Substitutions in a nanobody designed against the mRNA interferase RelE

Target, RelE from Pseudomonadota: MSYELAFYPSAQREWDKLDNSIKQQFKNVLARRLENPRVPSAALHNMPDCYKIKLRRAGYRLVYHVDDNVIVVSVISVGKRERNAVYDTAQNRLHNDE

Starting nanobody, numbered sequentially along the chain: QVQLVESGGGLVQAGDSLRLSCAASGRGLNINVMGWFRQAPGKERERVASIRWIDDKTDYADSVKGRFTISRDNAKRTLYLQMNTLKPEDTAVYYCAARELREWLYWGQGTQVTVSS

Folding the sequences together gives this model.
């Protein structure tokens, strides 16, 4: 079952700033995650139903939330790794429900 | 909010080709799925073609497979429908649509395509 993709408004702004090559790398992984989004090795410790995508060589991170009731994957944050900023930002946004 | 405006409809003869365009504006550039629908007089609206943003995966109604091609241009924020080998039964009002959160929420006003025999 294929999940539909959505972006938090703030995550959309972060995405728009990415180089096209970085966008394409994330799109390739996201396309696979939409078919099976709950990947145990990618689960975030303190964020239920949230998972990460890492672009190891480029140093970028993306965090998404999985809602099985409406079958939607929502991108919460995306950015370059700077002392866990992407993960902290995603946690704050999830609590605000925006 | 997303706004959609179709263009390119008209009157053509059977066997002709026609290209429809749909200009998208507003928030949500990464709309998950966009598509073309059509409605002939007295009939229910039907999905003609759709394309998924993340990987450009397409889906077509059986009646148009091999004749119609959906595509999009991200830079121009434009969706296209190339209609080849048109038949009188393709006559309909064609609508551009965008899907959000698993619902077809955004619709254009439609453009008339008429195929004479």
């Amino acid at each position: 079952m294929s999940y539909e993709l959505a972006f938090y408004p703030s995550a959309q702004r972060e995405w728009d700033k990415l180089d096209n090559s970085i966008k394409q790398q994330f799109k390739n992984v996201l396309a696979r995650r939409l078919e099976n989004p709950r990947v145990p090795s990618a689960a975030l410790h303190n964020m239920p139903d949230c998972y990460k995508i890492k672009l190891r060589r480029a140093g970028y991170r993306l965090v998404y939330h999985v809602d099985d009731n409406v079958i939607v994957v929502s991108v919460i944050s995306v950015g370059k790794r700077e002392r866990n900023a992407v993960y902290d930002t995603a946690q704050n946004r999830l609590h605000n429900d925006e | 909010q997303v706004q959609l405006v179709e263009s390119g409809g008209g009157l053509v003869q059977a066997g002709d080709s026609l290209r429809l365009s749909c200009a998208a504006s507003g928030r949500g550039l990464n709309i998950n799925v966009m598509g073309w629908f059509r409605q002939a007089p007295g009939k229910e609206r039907e999905r003609v073609a759709s394309i998924r943003w993340i990987d450009d995966k397409t889906d077509y109604a059986d009646s148009v497979k091999g004749r119609f091609t959906i595509s999009r241009d991200n830079a121009k924020r434009t969706l296209y429908l190339q209609m080849n080998t048109l038949k009188p039964e393709d006559t309909a009002v064609y609508y551009c649509a965008a899907r959000e959160l698993r619902e077809w929420l955004y619709w254009g006003q439609g453009t008339q395509v008429t195929v004479s025999s």

All structures and changes in binding described here are computational predictions, not measurements.

Variant 1. I54Q replaces a CDR2 isoleucine that rests against the target's helical residues K27, L30 and A31. The variant is expected to be a much weaker binder, so the starting design remains the running best. No reliable binding position emerges. A polar amide is probably a poor match for a surface made of leucine, alanine and the hydrocarbon stem of a lysine.

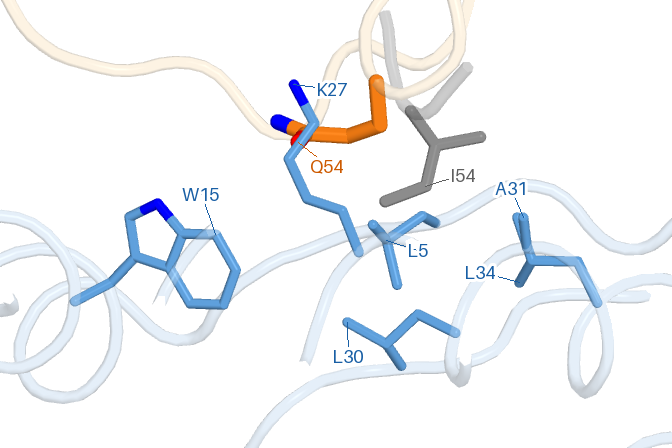
I54Q, overlaid on the earlier design's pose near target K27, L30 and A31, with the old side chain gray, the new one orange and target residues blue. Only one of the repeated predictions is pictured each time, with dashes for its possible hydrogen bonds; the description keeps to bonds found in a majority of the models.

Variant 2. R52Y+I54L+D55E alters CDR2, where R52 forms a salt bridge with target E35, I54 meets K27, L30 and A31, and D55 touches A31. Computed binding goes down sharply, and the set is dropped. The complex cannot be placed with confidence. Tyrosine cannot replace the charge pairing with E35, although the other substitutions may contribute as much.

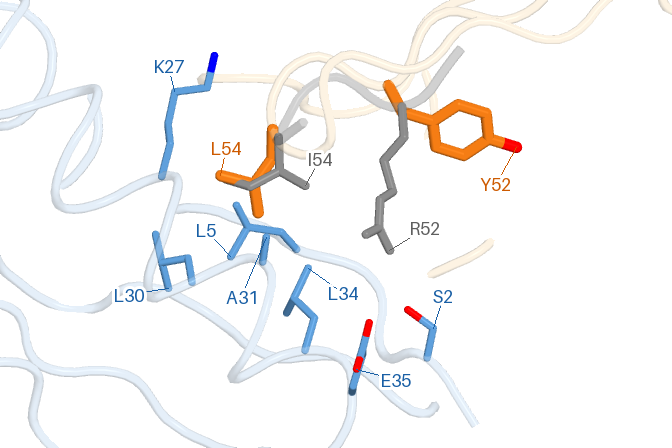
I54L and R52Y, with target K27, L30, A31, L34 and E35.

Variant 3. N30D+N32M+I54L combines the leucine with changes in CDR1, where N30 contacts target F7 and hydrogen-bonds to Q12, and N32 lies against E4 and L5. The modelled interface deteriorates greatly, and none is kept. D30 finds target W15 and K23 but sits near the like-charged D16, M32 makes no lasting contact, and L54 additionally reaches L34. The binder's W53 loses target F7, suggesting a disturbed fit that the new contacts cannot offset.

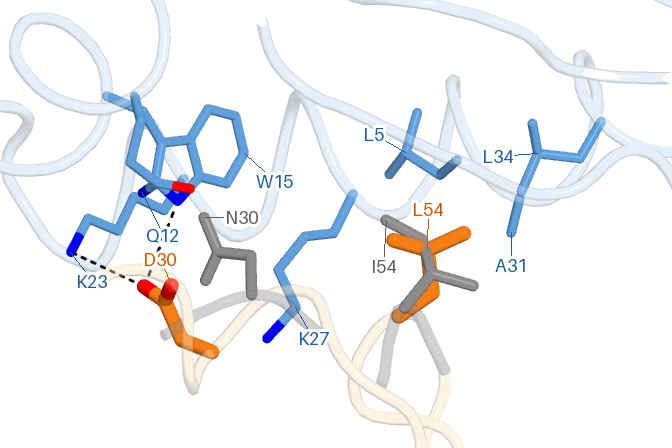
I54L and N30D, with target Q12, W15, K23, K27, A31 and L34.

Variant 4. N30R+R99L+R102G changes N30, beside target F7 and Q12, and two CDR3 arginines. R99 forms a salt bridge with target E4, while R102 touches E4, I71 and V72 and hydrogen-bonds to E4 through its backbone. The modelled interaction gets far weaker, and the set is discarded. The binding position is uncertain. Removing both positive charges near E4 is a plausible cause, but N30R cannot be excluded.

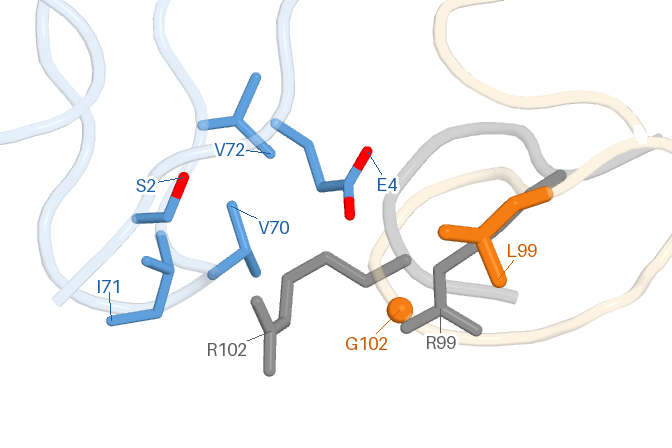
R102G and R99L, with target E4, V70, I71 and V72.

Variant 5. R102Q changes only the arginine lying across the target's strand residues E4, I71 and V72. Computed binding goes down, so arginine stays. Glutamine preserves the backbone bond to E4 and adds a hydrogen bond to the I71 backbone, but loses V72. The binder's R99 and L101 also lose packing against E4 and V72, respectively, so looser CDR3 packing may outweigh the added bond.

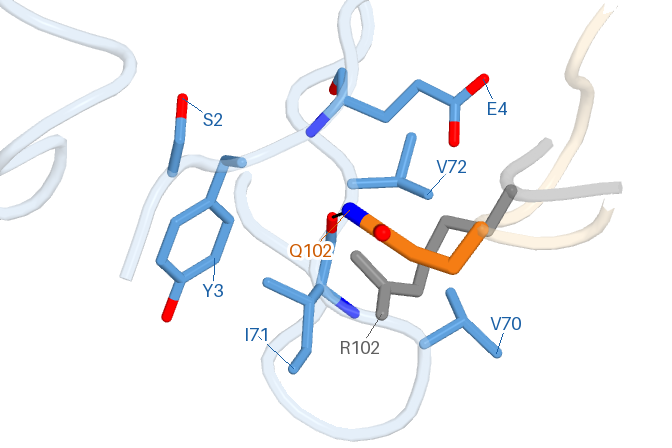
R102Q, with target E4, V70, I71 and V72.

Variant 6. N30D, now alone, turns the amide that touches target F7 and hydrogen-bonds to Q12 into a carboxylate. The result is expected to be a weaker binder and is not retained. D30 has no persistent target contact. Despite its similar shape, aspartate lacks the side-chain hydrogen-bond donor, and its charge is probably unwelcome beside a phenylalanine ring.

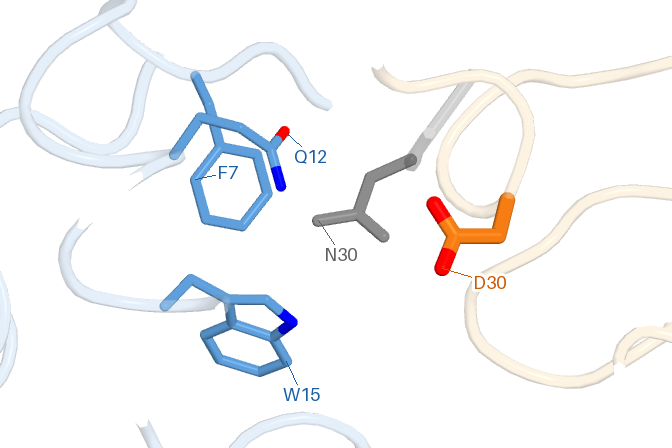
N30D, with target F7, Q12 and W15.

Variant 7. N32L+I54Y+R99Q involves every CDR: N32 borders target E4 and L5, I54 sits against K27, L30 and A31, and R99 pairs with E4. The modelled interface deteriorates severely, leaving the running best unchanged. No dependable arrangement is found. Tyrosine may crowd the helix and glutamine gives up a salt bridge, but their effects cannot be separated from that of N32L.

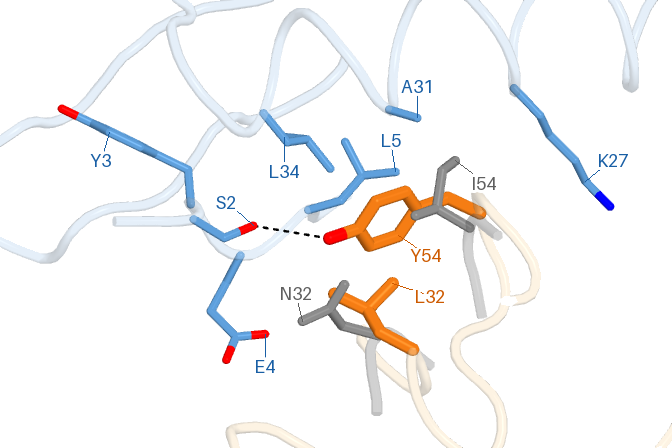
I54Y and N32L, with target E4, L5, K27, A31 and L34.

Variant 8. L29F+W53L+E103I changes two residues without stable target contacts, L29 and E103, along with the CDR2 tryptophan that touches target L5, F7, W15 and K27. A much weaker binder is expected, and the set is dropped. Its placement is unresolved. W53L is the natural suspect, since leucine covers less surface than an indole ring, though it is not isolated here.

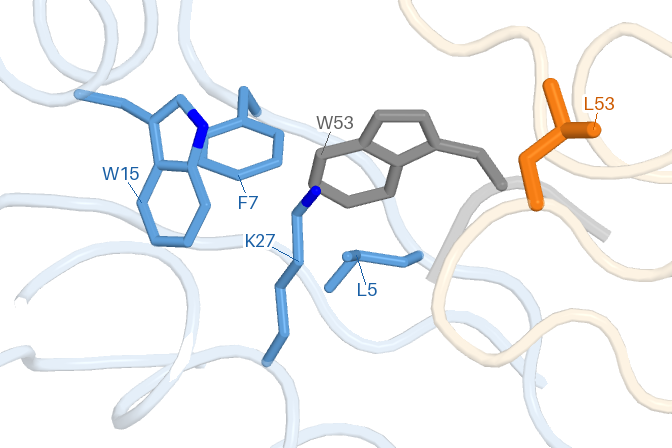
W53L, with target L5, F7, W15 and K27.

Variant 9. W53D exchanges only that tryptophan, in its site among target L5, F7, W15 and K27. Computed binding falls steeply, and tryptophan is retained. D53 makes no consistent contact, even with the oppositely charged K27, and the binder's R102 loses its backbone bond to target E4. The site appears to need a broad nonpolar group, which may also steady the rest of the interface.

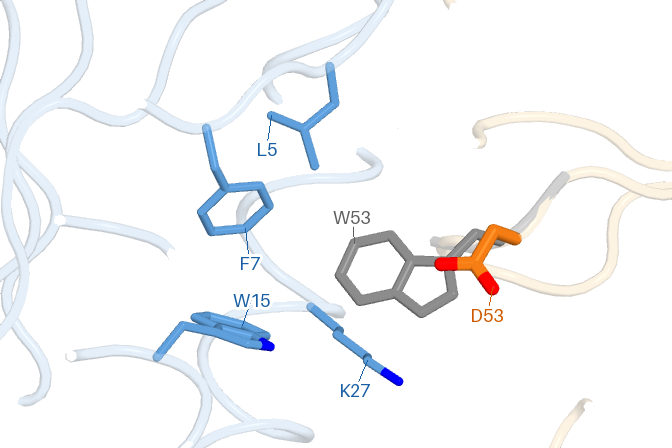
W53D, with target L5, F7, W15 and K27.

Variant 10. D55L puts a hydrophobic side chain in place of the CDR2 aspartate touching target A31. The modelled interaction gets much weaker, so D55 stays. No trustworthy complex is obtained. The modest original contact does not explain so large a loss; aspartate may help shape the CDR2 turn.

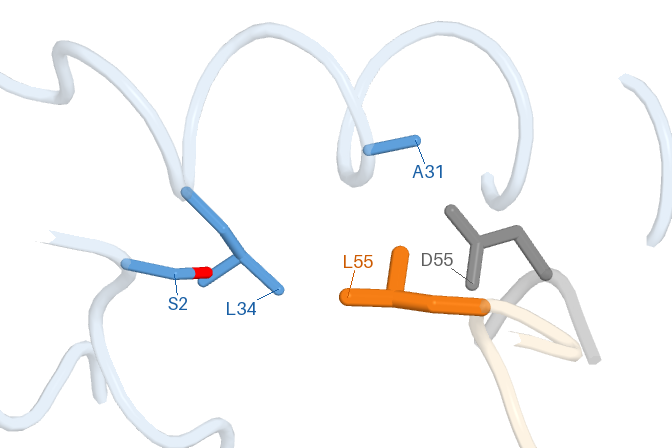
D55L, with target S2, A31 and L34.

Variant 11. G28K+N30M+I54V changes G28, which has no regular target contact, N30 at target F7 and Q12, and I54 at K27, L30 and A31. The modelled interface improves, and this variant becomes the running best. M30 lies against target L5 and F7 while its backbone hydrogen-bonds to Q12. V54 keeps the helix contacts and adds L5, K28 only grazes Q12, and the unchanged L29 now meets P9 and Q12. R99 loses packing against E4. Broader nonpolar contact probably helps, but no single substitution can be credited.

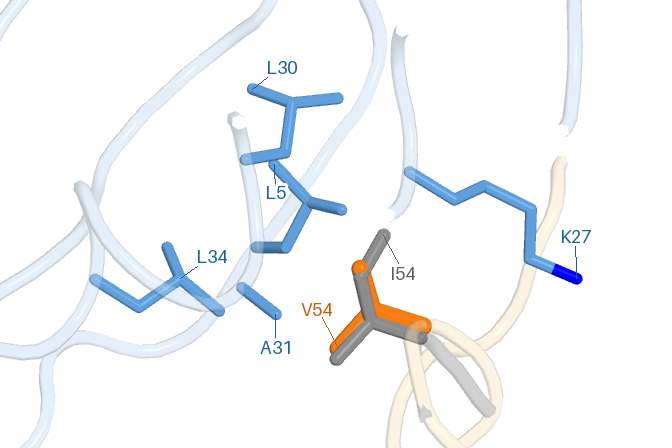
I54V, with target L5, K27, L30, A31 and L34.

Variant 12. R102H replaces an arginine that, in the running best, contacts target M1, E4 and I71, hydrogen-bonds to the S2 backbone, and bonds to E4 through its own backbone. Computed binding goes up, and the substitution is carried forward. H102 gives up M1 and S2, keeps the E4 and I71 contacts, and hydrogen-bonds to the backbones of V70 and I71. Glutamine also bonded to I71, so the compact ring's fit and its reach to V70 may make the difference.

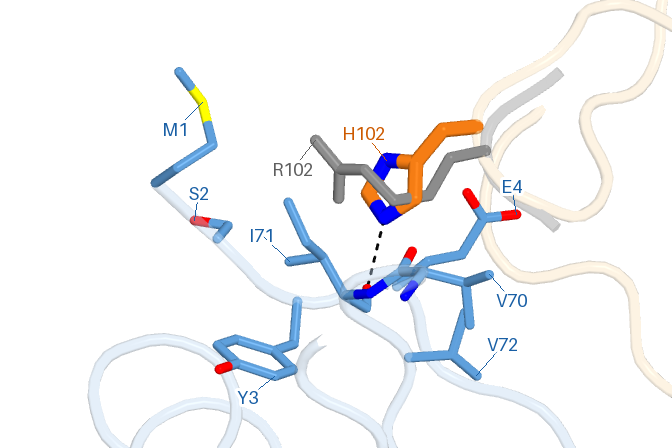
R102H, with target M1, S2, E4, V70 and I71.

Variant 13. D55E lengthens the acidic side chain next to target A31 by a methylene group. This variant is expected to be a far weaker binder and is set aside. E55 only brushes target S2, A31 and L34. The binder's D56 gains a salt bridge to K27, but R52 loses its bridge to E35, and M30 and W53 lose L5. Together with D55L, this suggests that aspartate's particular size and shape matter, beyond its charge.

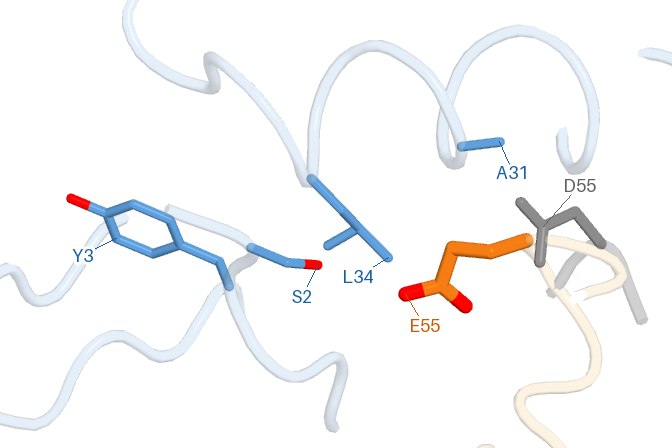
D55E, with target S2, A31 and L34.

Variant 14. L29G+W53L+L101I alters L29, against target P9 and Q12; W53, among L5, F7, W15 and K27, with a backbone bond to K27; and L101, whose backbone bonds to E4. The modelled interaction weakens greatly, and none is adopted. The partners settle into no reliable arrangement. Shrinking residues 29 and 53 removes nonpolar surface, a likely but unproven cause.

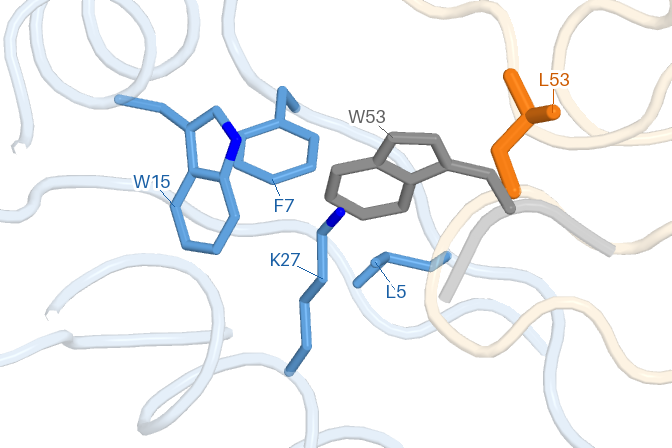
W53L, with target L5, F7, W15 and K27.

Variant 15. W53G removes the side chain that spans target L5, F7, W15 and K27. The modelled interface deteriorates markedly, and the running best stands. G53 scarcely reaches K27. The binder's I31 takes up contact with target L5, F7 and W15, while L29 loses P9 and Q12 and M30 loses L5. CDR1 apparently shifts toward the vacancy at the expense of its own contacts.

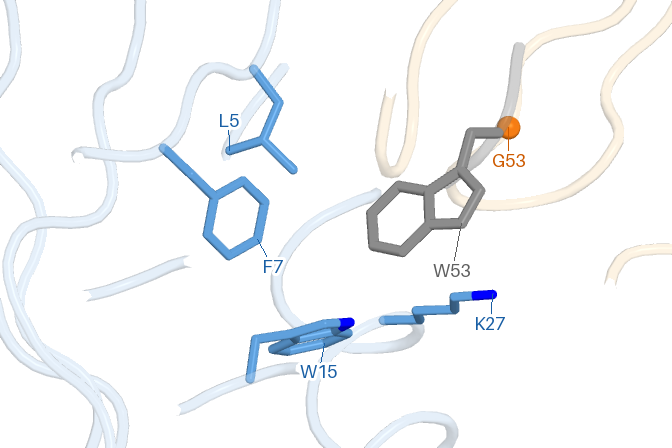
W53G, with target L5, F7, W15 and K27.

Variant 16. L29Q+V54L+H102N changes L29 at target P9 and Q12, V54 at L5 and the K27 to A31 helix face, and H102 at E4, V70 and I71. Computed binding goes far down, and the set is rejected. Q29 keeps only P9, and N102 retains the bonds to V70 and I71 but loses E4. L54 adds L34, yet the binder's R52 loses E35, D55 loses A31, and W53 loses its backbone bond to K27. Leucine may displace CDR2, though the other losses could also count.

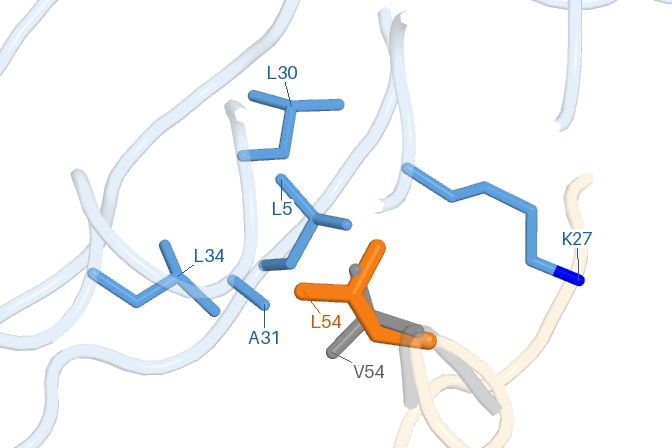
V54L, with target L5, K27, L30, A31 and L34.

Variant 17. M30N+V54L+H102R restores the starting residues in place of M30, at target L5, F7 and Q12, and H102, at E4, V70 and I71, while enlarging V54 against the helix. A considerably weaker binder is expected, so nothing is carried forward. N30 moves to target A6 and the F7 backbone, R102 lacks the V70 bond, and L54 trades L5 for L34. The binder's W53 again loses its bond to K27, consistent with crowding by leucine, although the reversions confound that reading.

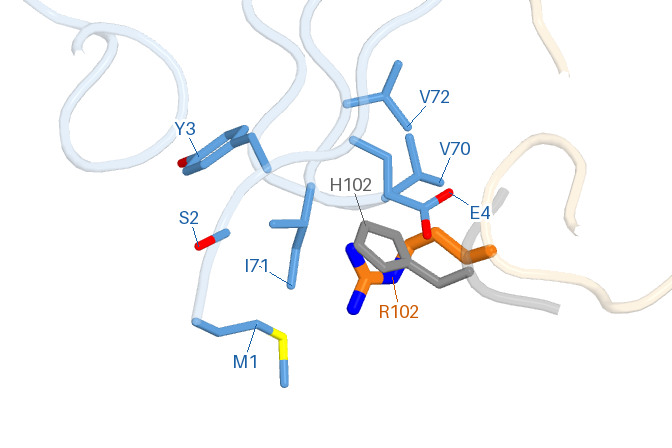
H102R, with target E4, V70, I71 and V72.

Variant 18. K28Y+R99N+L101R replaces K28, in marginal contact with target Q12, R99, salt-bridged to E4, and L101, backbone-bonded to E4. The modelled interaction gets weaker, and the set is dropped. Neither Y28 nor N99 holds a target contact, and R101 touches V72 instead of E4. Moving the arginine along CDR3 does not recreate the salt bridge, which may account for the decline.

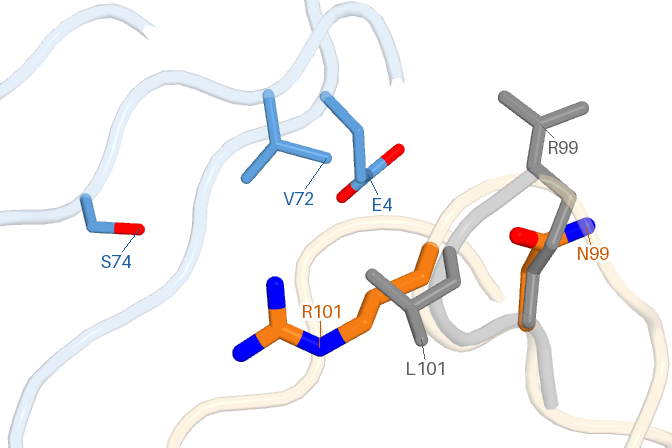
L101R and R99N, with target E4, V72 and S74.

Variant 19. L101I swaps the leucine whose backbone bonds to target E4 for its isomer. Computed binding is essentially unchanged, and leucine stays. I101 loses that bond but nestles against target V70 and V72, apparently an even trade. This tolerance points toward L29G or W53L as the cause of the loss in variant 14.

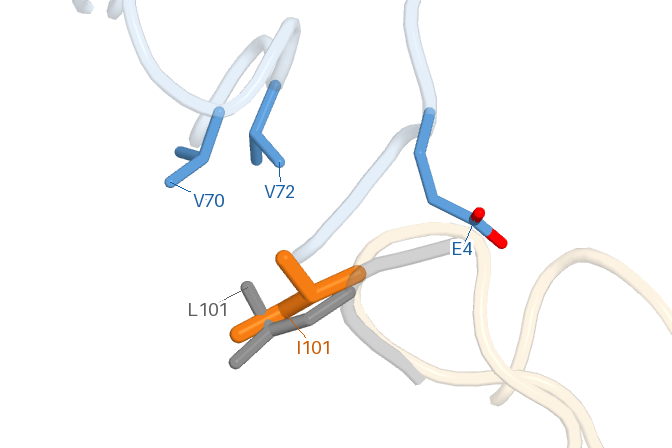
L101I, with target E4, V70 and V72.

The overall best is variant 12, which carries G28K+N30M+I54V+R102H. Its interface is predicted with confidence, and it is expected to be a much stronger binder than the starting design.

Final nanobody: QVQLVESGGGLVQAGDSLRLSCAASGRKLMINVMGWFRQAPGKERERVASIRWVDDKTDYADSVKGRFTISRDNAKRTLYLQMNTLKPEDTAVYYCAARELHEWLYWGQGTQVTVSS

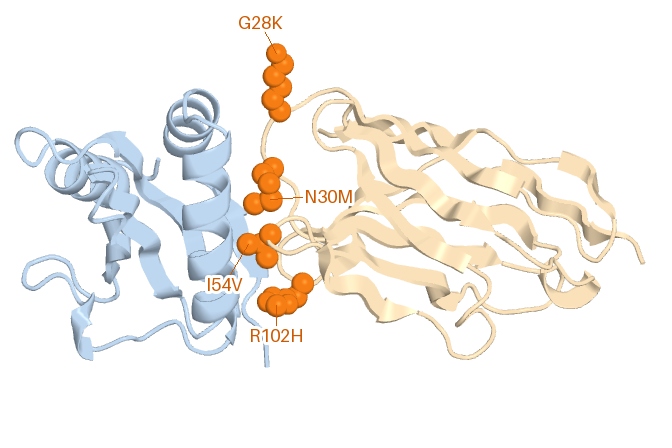
The final complex, with the target pale blue, the binder pale orange and side chains that differ from the start as orange spheres.

Against RelE, the predictions favor nonpolar coverage of target L5, F7, W15 and the K27 to A31 helix face. Binder position 53 calls for tryptophan, and position 54 for a compact, beta-branched hydrophobic residue such as valine. In CDR1, M30 covers target L5 and F7 and L29 meets P9 and Q12, although the benefit of M30 and V54 is seen only jointly with K28.

Around this core, the predictions favor histidine at binder position 102, bonding to the target's V70 and I71 backbone, and aspartate at 55. The best design also keeps R52 and R99 paired with target E35 and E4, though neither is changed alone. Position 101 accepts leucine or isoleucine. The substitutions to avoid are smaller residues at 53, glutamine at 54 or 102, aspartate at 30, and leucine or glutamate at 55. Leucine and tyrosine at 54 are also suspect, appearing only in combinations that lower computed binding.